Reading a nanobody interface on a fish PLAT domain, edit by edit

The target is a PLAT domain-containing protein from Percomorphaceae, a large group of fishes. The binder is a nanobody of 117 residues, numbered sequentially along the chain shown.

Target sequence: MAEYNLEVTTGDMQYAGTWDHIYVTLFGTEGQSERTELDNFGPDFTTGTVRTYTLKTSLSLGKLLLVKVEKDPFLFSQDDEWYFSKIVVTTPEGDAILFPCYRWISRGELVALRGGKGLHEGF

Starting nanobody: QVQLQESGGGLVQPGGSLRLSCAASGFTFSLYNMRWYRQAPGEEREFVAFISYDGGSTNYADSVKGRFTISRDNGKNTLYLQMNSLKPEDTAVYFCVAGVSGRDGSWGQGTQVTVSS

Predicted starting complex, target first:
Amino acid sequence: MAEYNLEVTTGDMQYAGTWDHIYVTLFGTEGQSERTELDNFGPDFTTGTVRTYTLKTSLSLGKLLLVKVEKDPFLFSQDDEWYFSKIVVTTPEGDAILFPCYRWISRGELVALRGGKGLHEGF
Amino acid sequence: QVQLQESGGGLVQPGGSLRLSCAASGFTFSLYNMRWYRQAPGEEREFVAFISYDGGSTNYADSVKGRFTISRDNGKNTLYLQMNSLKPEDTAVYFCVAGVSGRDGSWGQGTQVTVSS
């Protein structure tokens, strides 16, 4: 079992949050995770918040390359937009990898974020 | 729990062929890259072949390139190694490996291949 810590940042502007379901898939040099819903107790994606999640895999994925994020509609929801700032993934090996997005995500949208580029990089 | 079981080893004459199988269970096989390694007596484990999770990419050690073919059947959770034109120097225990190579990967018990007249 390998554990990945995901730190998800929602934008700090009016109406940035979402009620939709958010799913993540991690892609590494040695494999990929199951598609996993980010769901903790309480509000998950509210304006200006940083929330943390644990994603488990059967084996290490190696070096992380890409994170896929999907925004699925809530069943009876209205129009729903999410300002997705970034996700930081901490690997079981202790490396923290930044995957920036910094844009509005519409319902039903899927984004693929590239990272791994010097993330233990200075400031 | 990750489990890997190799089979198909045996005694074969030089120039002969064998097909190794590795049955995988305890994880979603189609999500992970797979490798074959081998170890001759008194030697370190040696990389043999690599295949990506979807089978779209392969790579081989120079010593086996052109003679060995790695493949996988994700519907049967099985990894294969077709070994042709076998040589005495191919004599070793062959292991399948899931995930990151080396000590951190999940290894099978191995299957013995002996190439001798």

The structures and the binding outcomes described here are computed, not measured, so however plausible they look, they remain predictions.

The site is made mostly of two target loops, Thr29 to Glu34 and Ser58 to Leu61, with Thr57 on a neighboring strand. It mixes acidic residues (Glu30, Glu34), polar ones and greasy ones (Leu59, Leu61). In the starting model, CDR1 does most of the work. The binder's Phe27 and Tyr32 pack on the target's Leu59, as does Val2 from the framework. Leu31 and Asn33 follow the first loop, Arg35 forms a salt bridge with the target's Glu30, and Val100 in CDR3 packs on that same Glu30.

Each round edits the best design so far, and the edits are carried forward only if the result becomes the new best.

1. What happens with L31I in CDR1? The binder's Leu31 pairs backbone to backbone with the target's Gln32, and its side chain packs on Gln32 and Glu34. Result: predicted affinity falls sharply, and the starting design stays the best. The model gives no trustworthy placement for Ile31. Ile matches Leu in size and greasiness, so neither explains the drop; its branching close to the backbone may be what fits poorly.

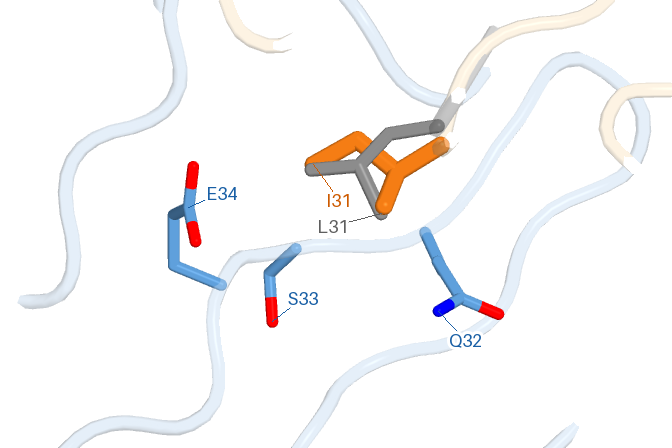
Close-up of L31I beside the target's Gln32, Ser33 and Glu34, with the old side chain gray, the new one orange and the target's residues blue. Throughout, dashed lines are the polar contacts of just the one model drawn; the text goes by what most predictions agree on, which may be fewer bonds.

2. How does the site respond to Y53D + G99N? The binder's Tyr53, in CDR2, lightly grazes the target's Gln32, and Gly99, in CDR3, sits at the edge of Glu30 and Leu59. Result: predicted affinity drops by a large margin, so neither edit is kept. Neither new residue is placed with confidence. One likely problem is that Asp53 adds negative charge to a site already holding Glu30 and Glu34.

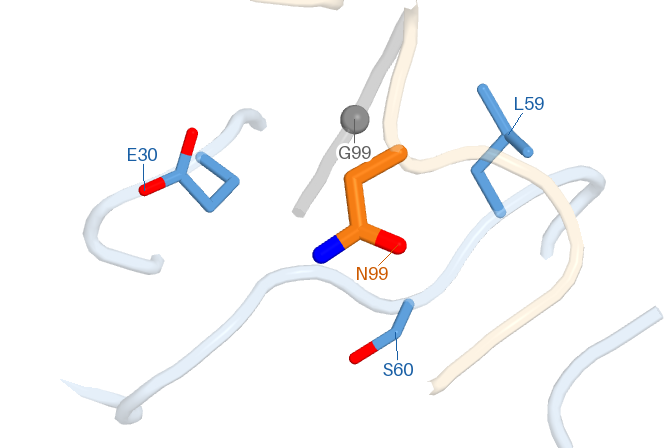
Close-up of G99N, laid onto the earlier design's pose, near the target's Glu30, Leu59 and Ser60.

3. What does F27Y + G99F do? The binder's Phe27 packs on the target's Leu59, while Gly99 makes only slight contact with Glu30 and Leu59. Result: a steep fall in predicted affinity leaves the best design so far unchanged. The new contacts cannot be read reliably. Tyr is close to Phe in size and shape, so the large ring replacing Gly99 is the likelier source of trouble, though the pair was not separated.

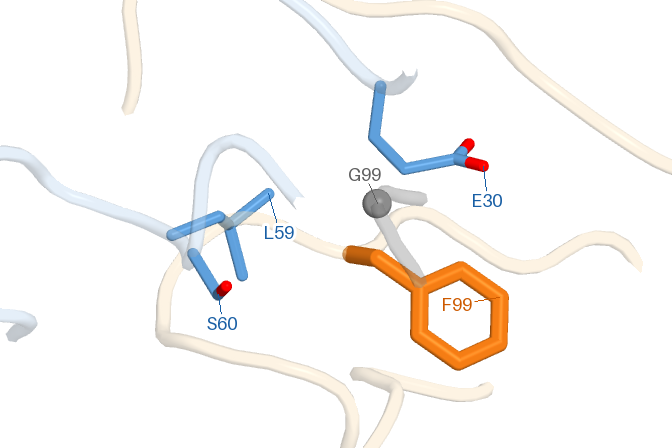
Close-up of G99F, laid onto the earlier design's pose, near the target's Glu30, Leu59 and Ser60.

4. What follows from Y32W + G99V? The side chain of the binder's Tyr32 hydrogen-bonds to the backbone of the target's Ser58 and Leu59 and packs on Leu59. Gly99 lies lightly against Glu30 and Leu59. Result: predicted affinity again falls far, and both edits are dropped. The model is unsure where either new side chain goes. Trp is aromatic but lacks Tyr's hydroxyl group, which may cost some of those hydrogen bonds.

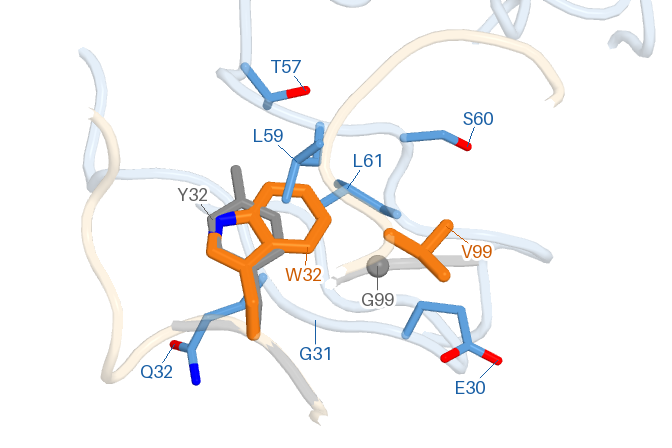
Close-up of Y32W and G99V, laid onto the earlier design's pose, with target residues including Glu30, Ser58, Leu59 and Leu61 in the area around them.

5. Can CDR1 take L31T + N33Q? The binder's Leu31 pairs with the backbone of the target's Gln32 and packs on Gln32 and Glu34. Asn33 hydrogen-bonds through its side chain to the backbone of Thr29, pairs backbone to backbone with Glu30 and packs on it. Result: predicted affinity falls plainly, though less than in the rounds above, and the design is not carried forward. No new contacts can be assigned. Gln keeps Asn's amide group but is longer, so it may not fit the same space.

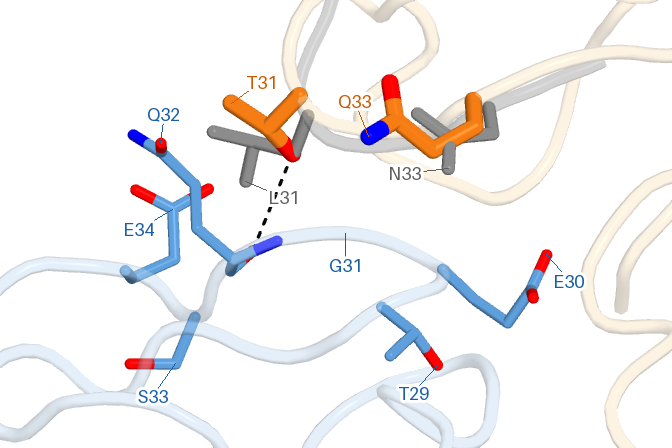
Close-up of L31T and N33Q beside the target's loop from Thr29 to Glu34.

6. What is the effect of T28H + Y32D? The binder's Thr28 hydrogen-bonds to the target's Glu34, and Tyr32 bonds to the backbone of Ser58 and Leu59 while packing on Leu59. Result: predicted affinity falls a long way, so the starting design remains the one to edit. Positions for His28 and Asp32 are uncertain. Asp is small and charged, so it probably cannot replace an aromatic ring against Leu59.

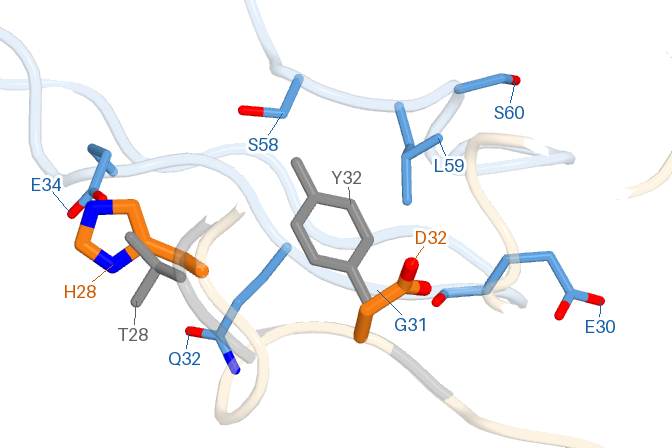
Close-up of T28H and Y32D, laid onto the earlier design's pose, near target residues including Glu34, Ser58 and Leu59.

7. What changes with V100P alone? The binder's Val100, in CDR3, packs on the target's Glu30. Result: predicted affinity is essentially level, and the best design so far stays as it was. Pro100 packs on Glu30 and also on Ser60, but Tyr32 loses its hydrogen bond to the backbone of Leu59. One contact gained and one lost may roughly cancel.

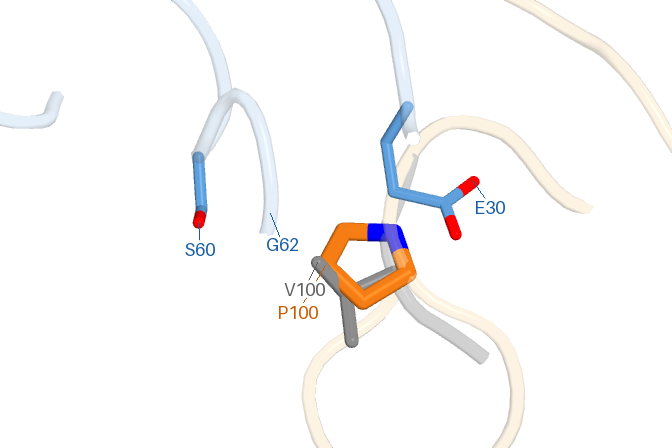
Close-up of V100P near the target's Glu30, Ser60 and Gly62.

8. How does F27W + L31V + R35N turn out? The binder's Phe27 packs on the target's Leu59, Leu31 pairs with and packs on Gln32 and also packs on Glu34, and Arg35 holds a salt bridge with Glu30. Result: predicted affinity falls heavily, and none of the three is kept. The model settles on no clear arrangement for them. Asn is uncharged, so it cannot restore the salt bridge to Glu30, a likely part of the loss.

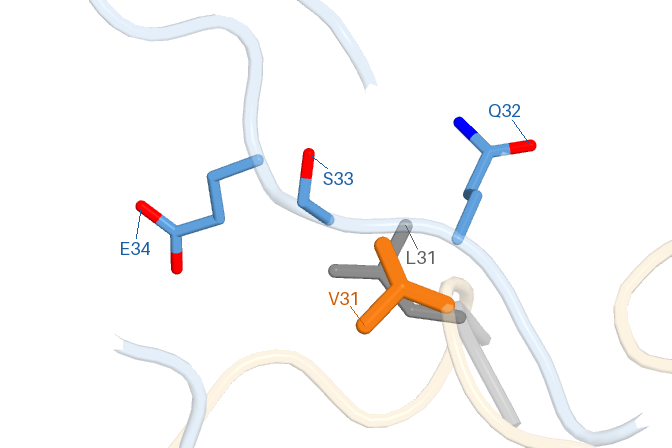
Close-up of L31V beside the target's Gln32, Ser33 and Glu34.

9. What does F27Y + L31N bring? The binder's Phe27 packs on the target's Leu59. Leu31 pairs with the backbone of Gln32 and packs on Gln32 and Glu34. Result: predicted affinity rises clearly, and this becomes the best design so far, with both edits carried forward. Tyr27 still packs on Leu59. Asn31 keeps the backbone pairing and adds side-chain hydrogen bonds to Gln32 and Glu34. A polar side chain plausibly suits these polar neighbors, but the round does not show which edit matters more.

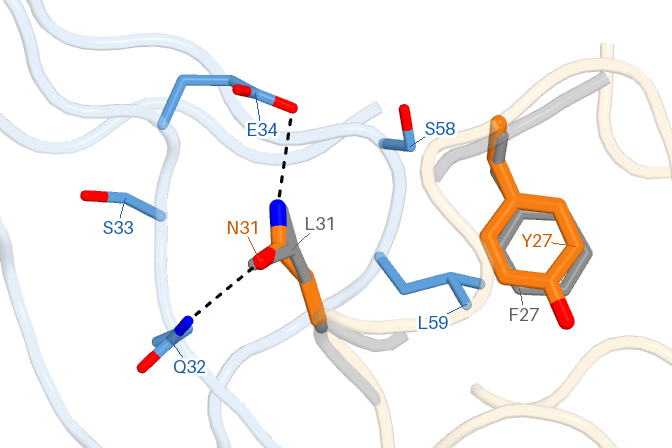
Close-up of F27Y and L31N near the target's Gln32, Ser33, Glu34, Ser58 and Leu59.

10. And Y32L + N33R + R35H? In the new best design, the binder's Tyr32 bonds to the backbone of the target's Ser58 and Leu59 and packs on Leu59 and Leu61. Asn33 bonds to the backbone of Thr29 and both pairs with and packs on Glu30, which Arg35 meets in a salt bridge. Result: predicted affinity falls far, so all three edits are discarded. Their placements are unreliable. Leu is greasy but has no polar group to replace Tyr32's hydrogen bonds, which may contribute.

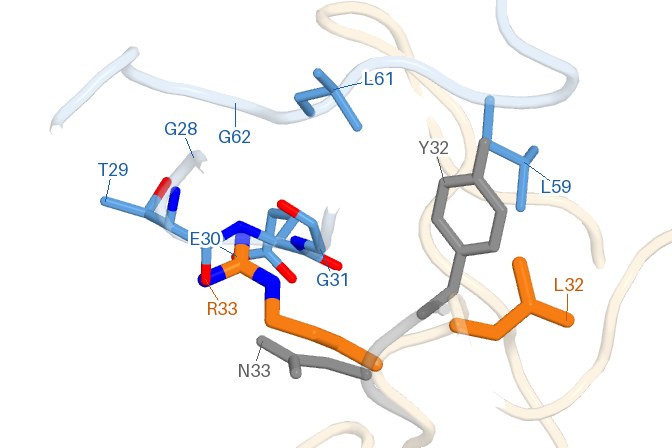
Close-up of Y32L and N33R, laid onto the earlier design's pose, with target residues including Thr29, Glu30, Leu59 and Leu61.

11. What comes of T28A + D104I? The binder's Thr28 hydrogen-bonds to the target's Glu34, while Asp104, in CDR3, only skims Leu59. Result: a large drop in predicted affinity, and the best design so far is retained. Neither replacement has a dependable position. Ala's side chain cannot form a hydrogen bond, so the link to Glu34 is probably lost; the share due to Ile104 is unknown.

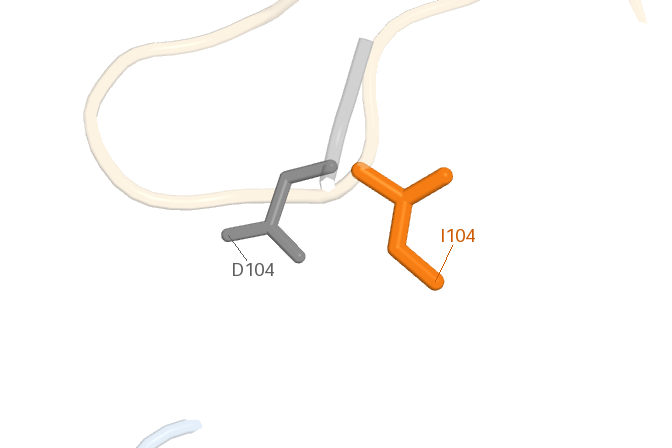
Close-up of D104I, laid onto the earlier design's pose, with no target residue close enough to be drawn.

12. What is the outcome of T28R + N33V + V100P? The binder's Thr28 hydrogen-bonds to the target's Glu34. Asn33 bonds to the backbone of Thr29 and pairs with and packs on Glu30, where Val100 also packs. Result: predicted affinity rises clearly, and all three edits go forward in a new best design. Arg28 forms a salt bridge with Glu34. Val33 gives up the bond to Thr29 but keeps its backbone pairing and packing on Glu30, and Pro100 packs on Glu30 and Ser60. The opposite charges at Arg28 and Glu34 are a plausible source of gain, though the edits came together.

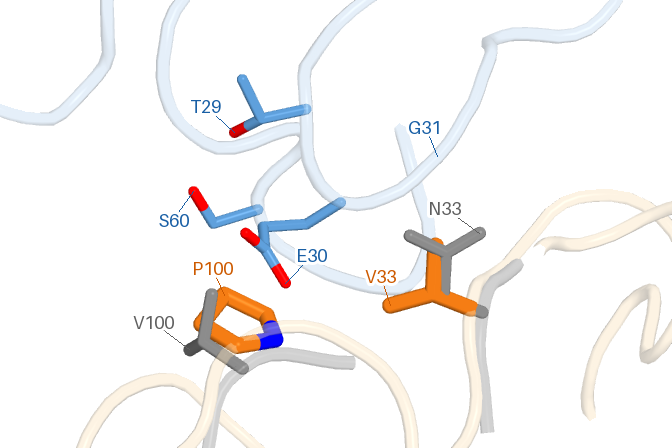
Close-up of N33V and V100P near the target's Thr29, Glu30, Gly31 and Ser60.

13. How does Y53Q + A98R + S106K fare? The binder's Tyr53 now packs on the target's Gln32, while Ala98 and Ser106, both in CDR3, only brush Leu59. Result: predicted affinity falls sharply, and the edits are left behind. None of the new side chains is confidently located. Arg and Lys are long and charged where small residues sat near a greasy Leu, which may be costly.

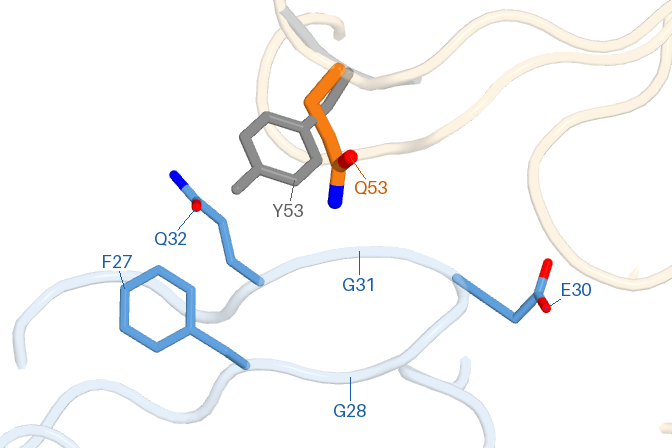
Close-up of Y53Q, laid onto the earlier design's pose, near the target's Phe27, Gly28, Glu30, Gly31 and Gln32.

14. What does D104G do by itself? The binder's Asp104 sits close to the target's Glu93, and both are negatively charged. Result: predicted affinity rises clearly, and Gly104 joins the best design so far. It pairs backbone to backbone with Ser60, while Tyr53 loses its packing on Gln32. Removing the repulsion between like charges is a likely reason for the gain.

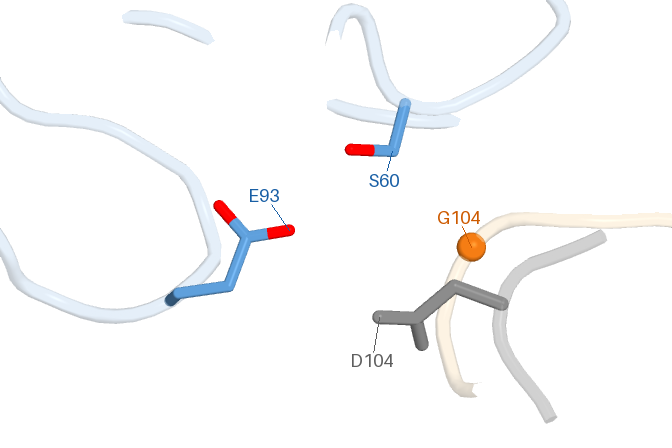
Close-up of D104G near the target's Ser60 and Glu93.

15. What happens with G99Y + G104I + G105K? Three glycines of the binder's CDR3 change at once. Gly99 lightly meets the target's Glu30 and Leu59, Gly104 pairs with the backbone of Ser60, and Gly105 touches Leu59 only slightly. Result: predicted affinity falls by a wide margin, and the glycines stay. The model cannot fix the new side chains in place. Three much larger residues probably crowd a tight part of the interface.

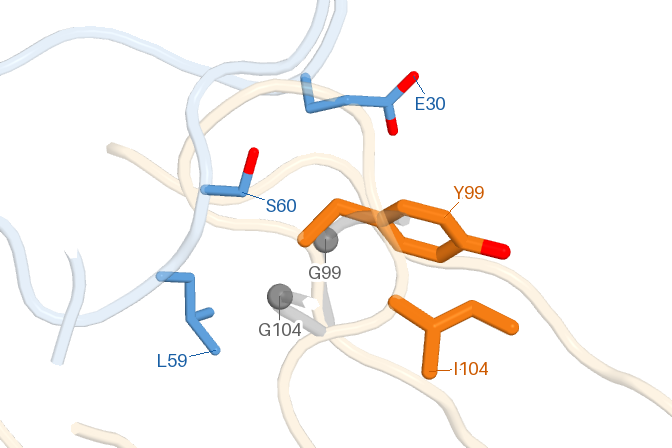
Close-up of G99Y and G104I, laid onto the earlier design's pose, near the target's Glu30, Leu59 and Ser60.

16. What about R103I + G105T? The binder's Arg103 makes marginal contact with the target's Ser60, and Gly105 does the same with Leu59. Result: predicted affinity falls far, so the best design so far is unchanged. No firm new contacts emerge. Such slight starting contacts do not explain so large a drop.

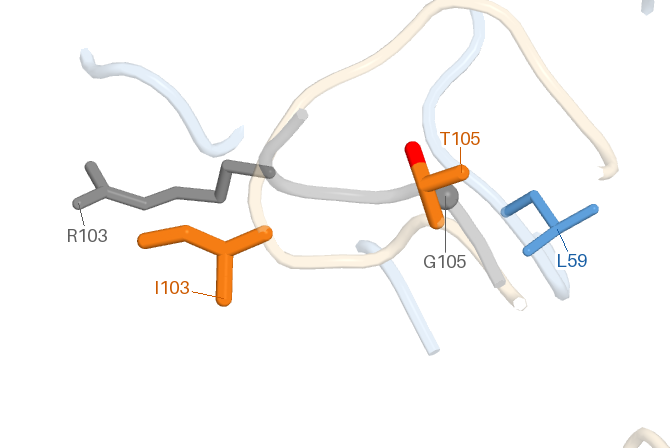
Close-up of R103I and G105T, laid onto the earlier design's pose, near the target's Leu59.

17. What does N31I + Y32V + G104P lead to? The binder's Asn31 pairs with the backbone of the target's Gln32, packs on it, and hydrogen-bonds through its side chain to Gln32 and Glu34. Tyr32 bonds to the backbone of Ser58 and packs on Leu59 and Leu61, and Gly104 pairs with the backbone of Ser60. Result: predicted affinity falls steeply, and none of the edits is adopted. Their poses are unclear. Val has neither Tyr's ring nor its hydroxyl, so it likely loses much of what Tyr32 offers.

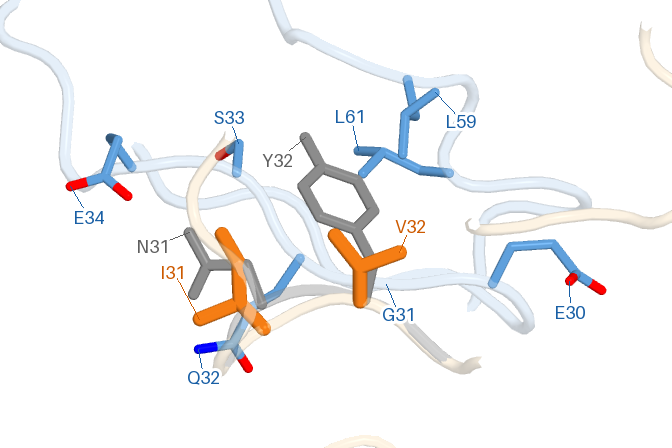
Close-up of N31I and Y32V, laid onto the earlier design's pose, with target residues including Gln32, Glu34, Leu59 and Leu61.

18. Where does Y32F + V33Y + P100E lead? The binder's Tyr32 bonds to the backbone of the target's Ser58 and packs on Leu59 and Leu61. Val33 pairs with and packs on Glu30, and Pro100 packs on Glu30 and Ser60. Result: predicted affinity falls greatly, and the edits are not kept. The model commits to no positions for them. Glu100 would bring a negative charge toward the target's Glu30, a probable source of repulsion.

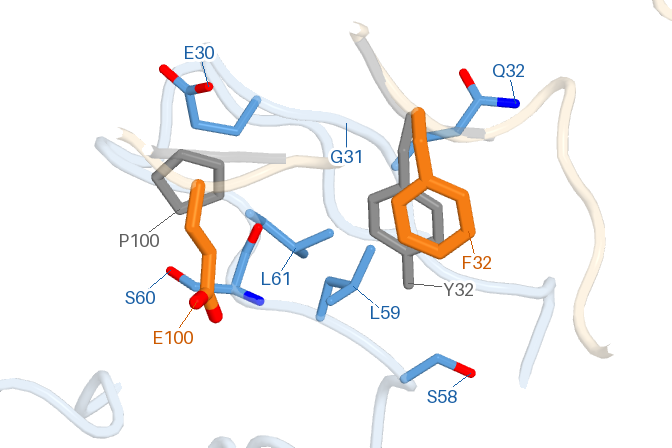
Close-up of Y32F and P100E, laid onto the earlier design's pose, with target residues including Glu30, Ser58, Leu59 and Ser60.

19. What does N31L do in this later design? The binder's Asn31 pairs with the backbone of the target's Gln32, packs on it, and hydrogen-bonds through its side chain to Gln32 and Glu34. Result: predicted affinity hardly moves, and Asn31 stays. Leu31 keeps the backbone pairing and packs on Gln32 and Glu34. Greasy packing apparently makes up for the lost side-chain hydrogen bonds.

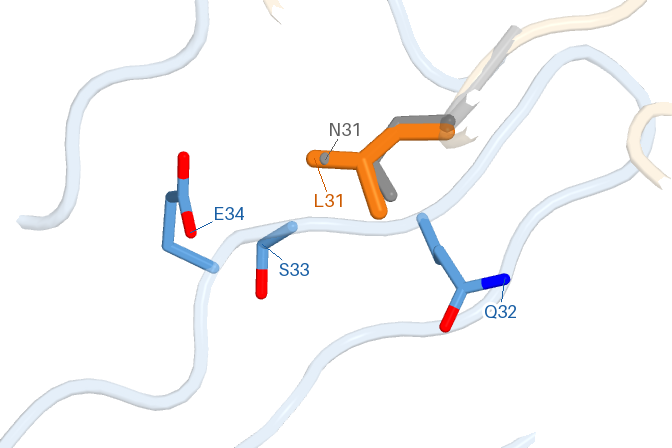
Close-up of N31L beside the target's Gln32, Ser33 and Glu34.

The overall best is the design from round 14, which carries F27Y, T28R, L31N, N33V, V100P and D104G. Its predicted affinity is far above the start's, and confidence in its modelled interface is moderate.

Final nanobody: QVQLQESGGGLVQPGGSLRLSCAASGYRFSNYVMRWYRQAPGEEREFVAFISYDGGSTNYADSVKGRFTISRDNGKNTLYLQMNSLKPEDTAVYFCVAGPSGRGGSWGQGTQVTVSS

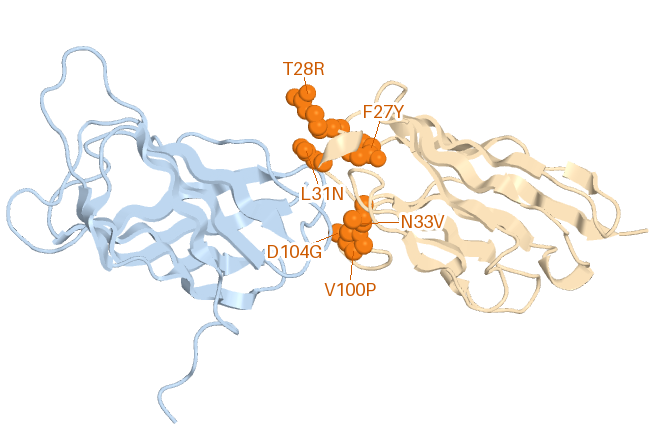
The whole final complex, with the target pale blue, the binder pale orange and the side chains that differ from the start shown as orange spheres.

What this target wants from a binder

The predictions favor a CDR1 that runs along the target's first loop and reaches Leu59. At binder position 27, an aromatic residue packs on Leu59; Phe and Tyr both serve. At 32, Tyr combines a ring for Leu59 and Leu61 with a hydrogen bond to the backbone of Ser58. Every replacement tried there came with a large predicted loss, though always alongside other edits.

Charge should complement the target's acids. Arg35 faces Glu30 and Arg28 faces Glu34, each in a salt bridge. Replacing Arg35 went with large losses, and Arg28 arrived in a group that gained, so both are favored without being proven one by one. Negative charge is best kept away from Glu30 and Glu93; the evidence is clearest at 104, where D104G helped alone.

At 31, Asn and Leu score about alike in the final setting, while Ile did badly alone, and Thr and Val appeared only in groups that lost. At 33, compact Val works in the best design, while the longer or larger Gln, Arg and Tyr came only in losing groups. Pro at 100 is acceptable, but alone it was neutral.

In CDR3, the predictions favor keeping Gly at 99, 104 and 105. Larger residues there always accompanied losses, but never as single edits, so crowding is a sensible suspicion and not a settled rule.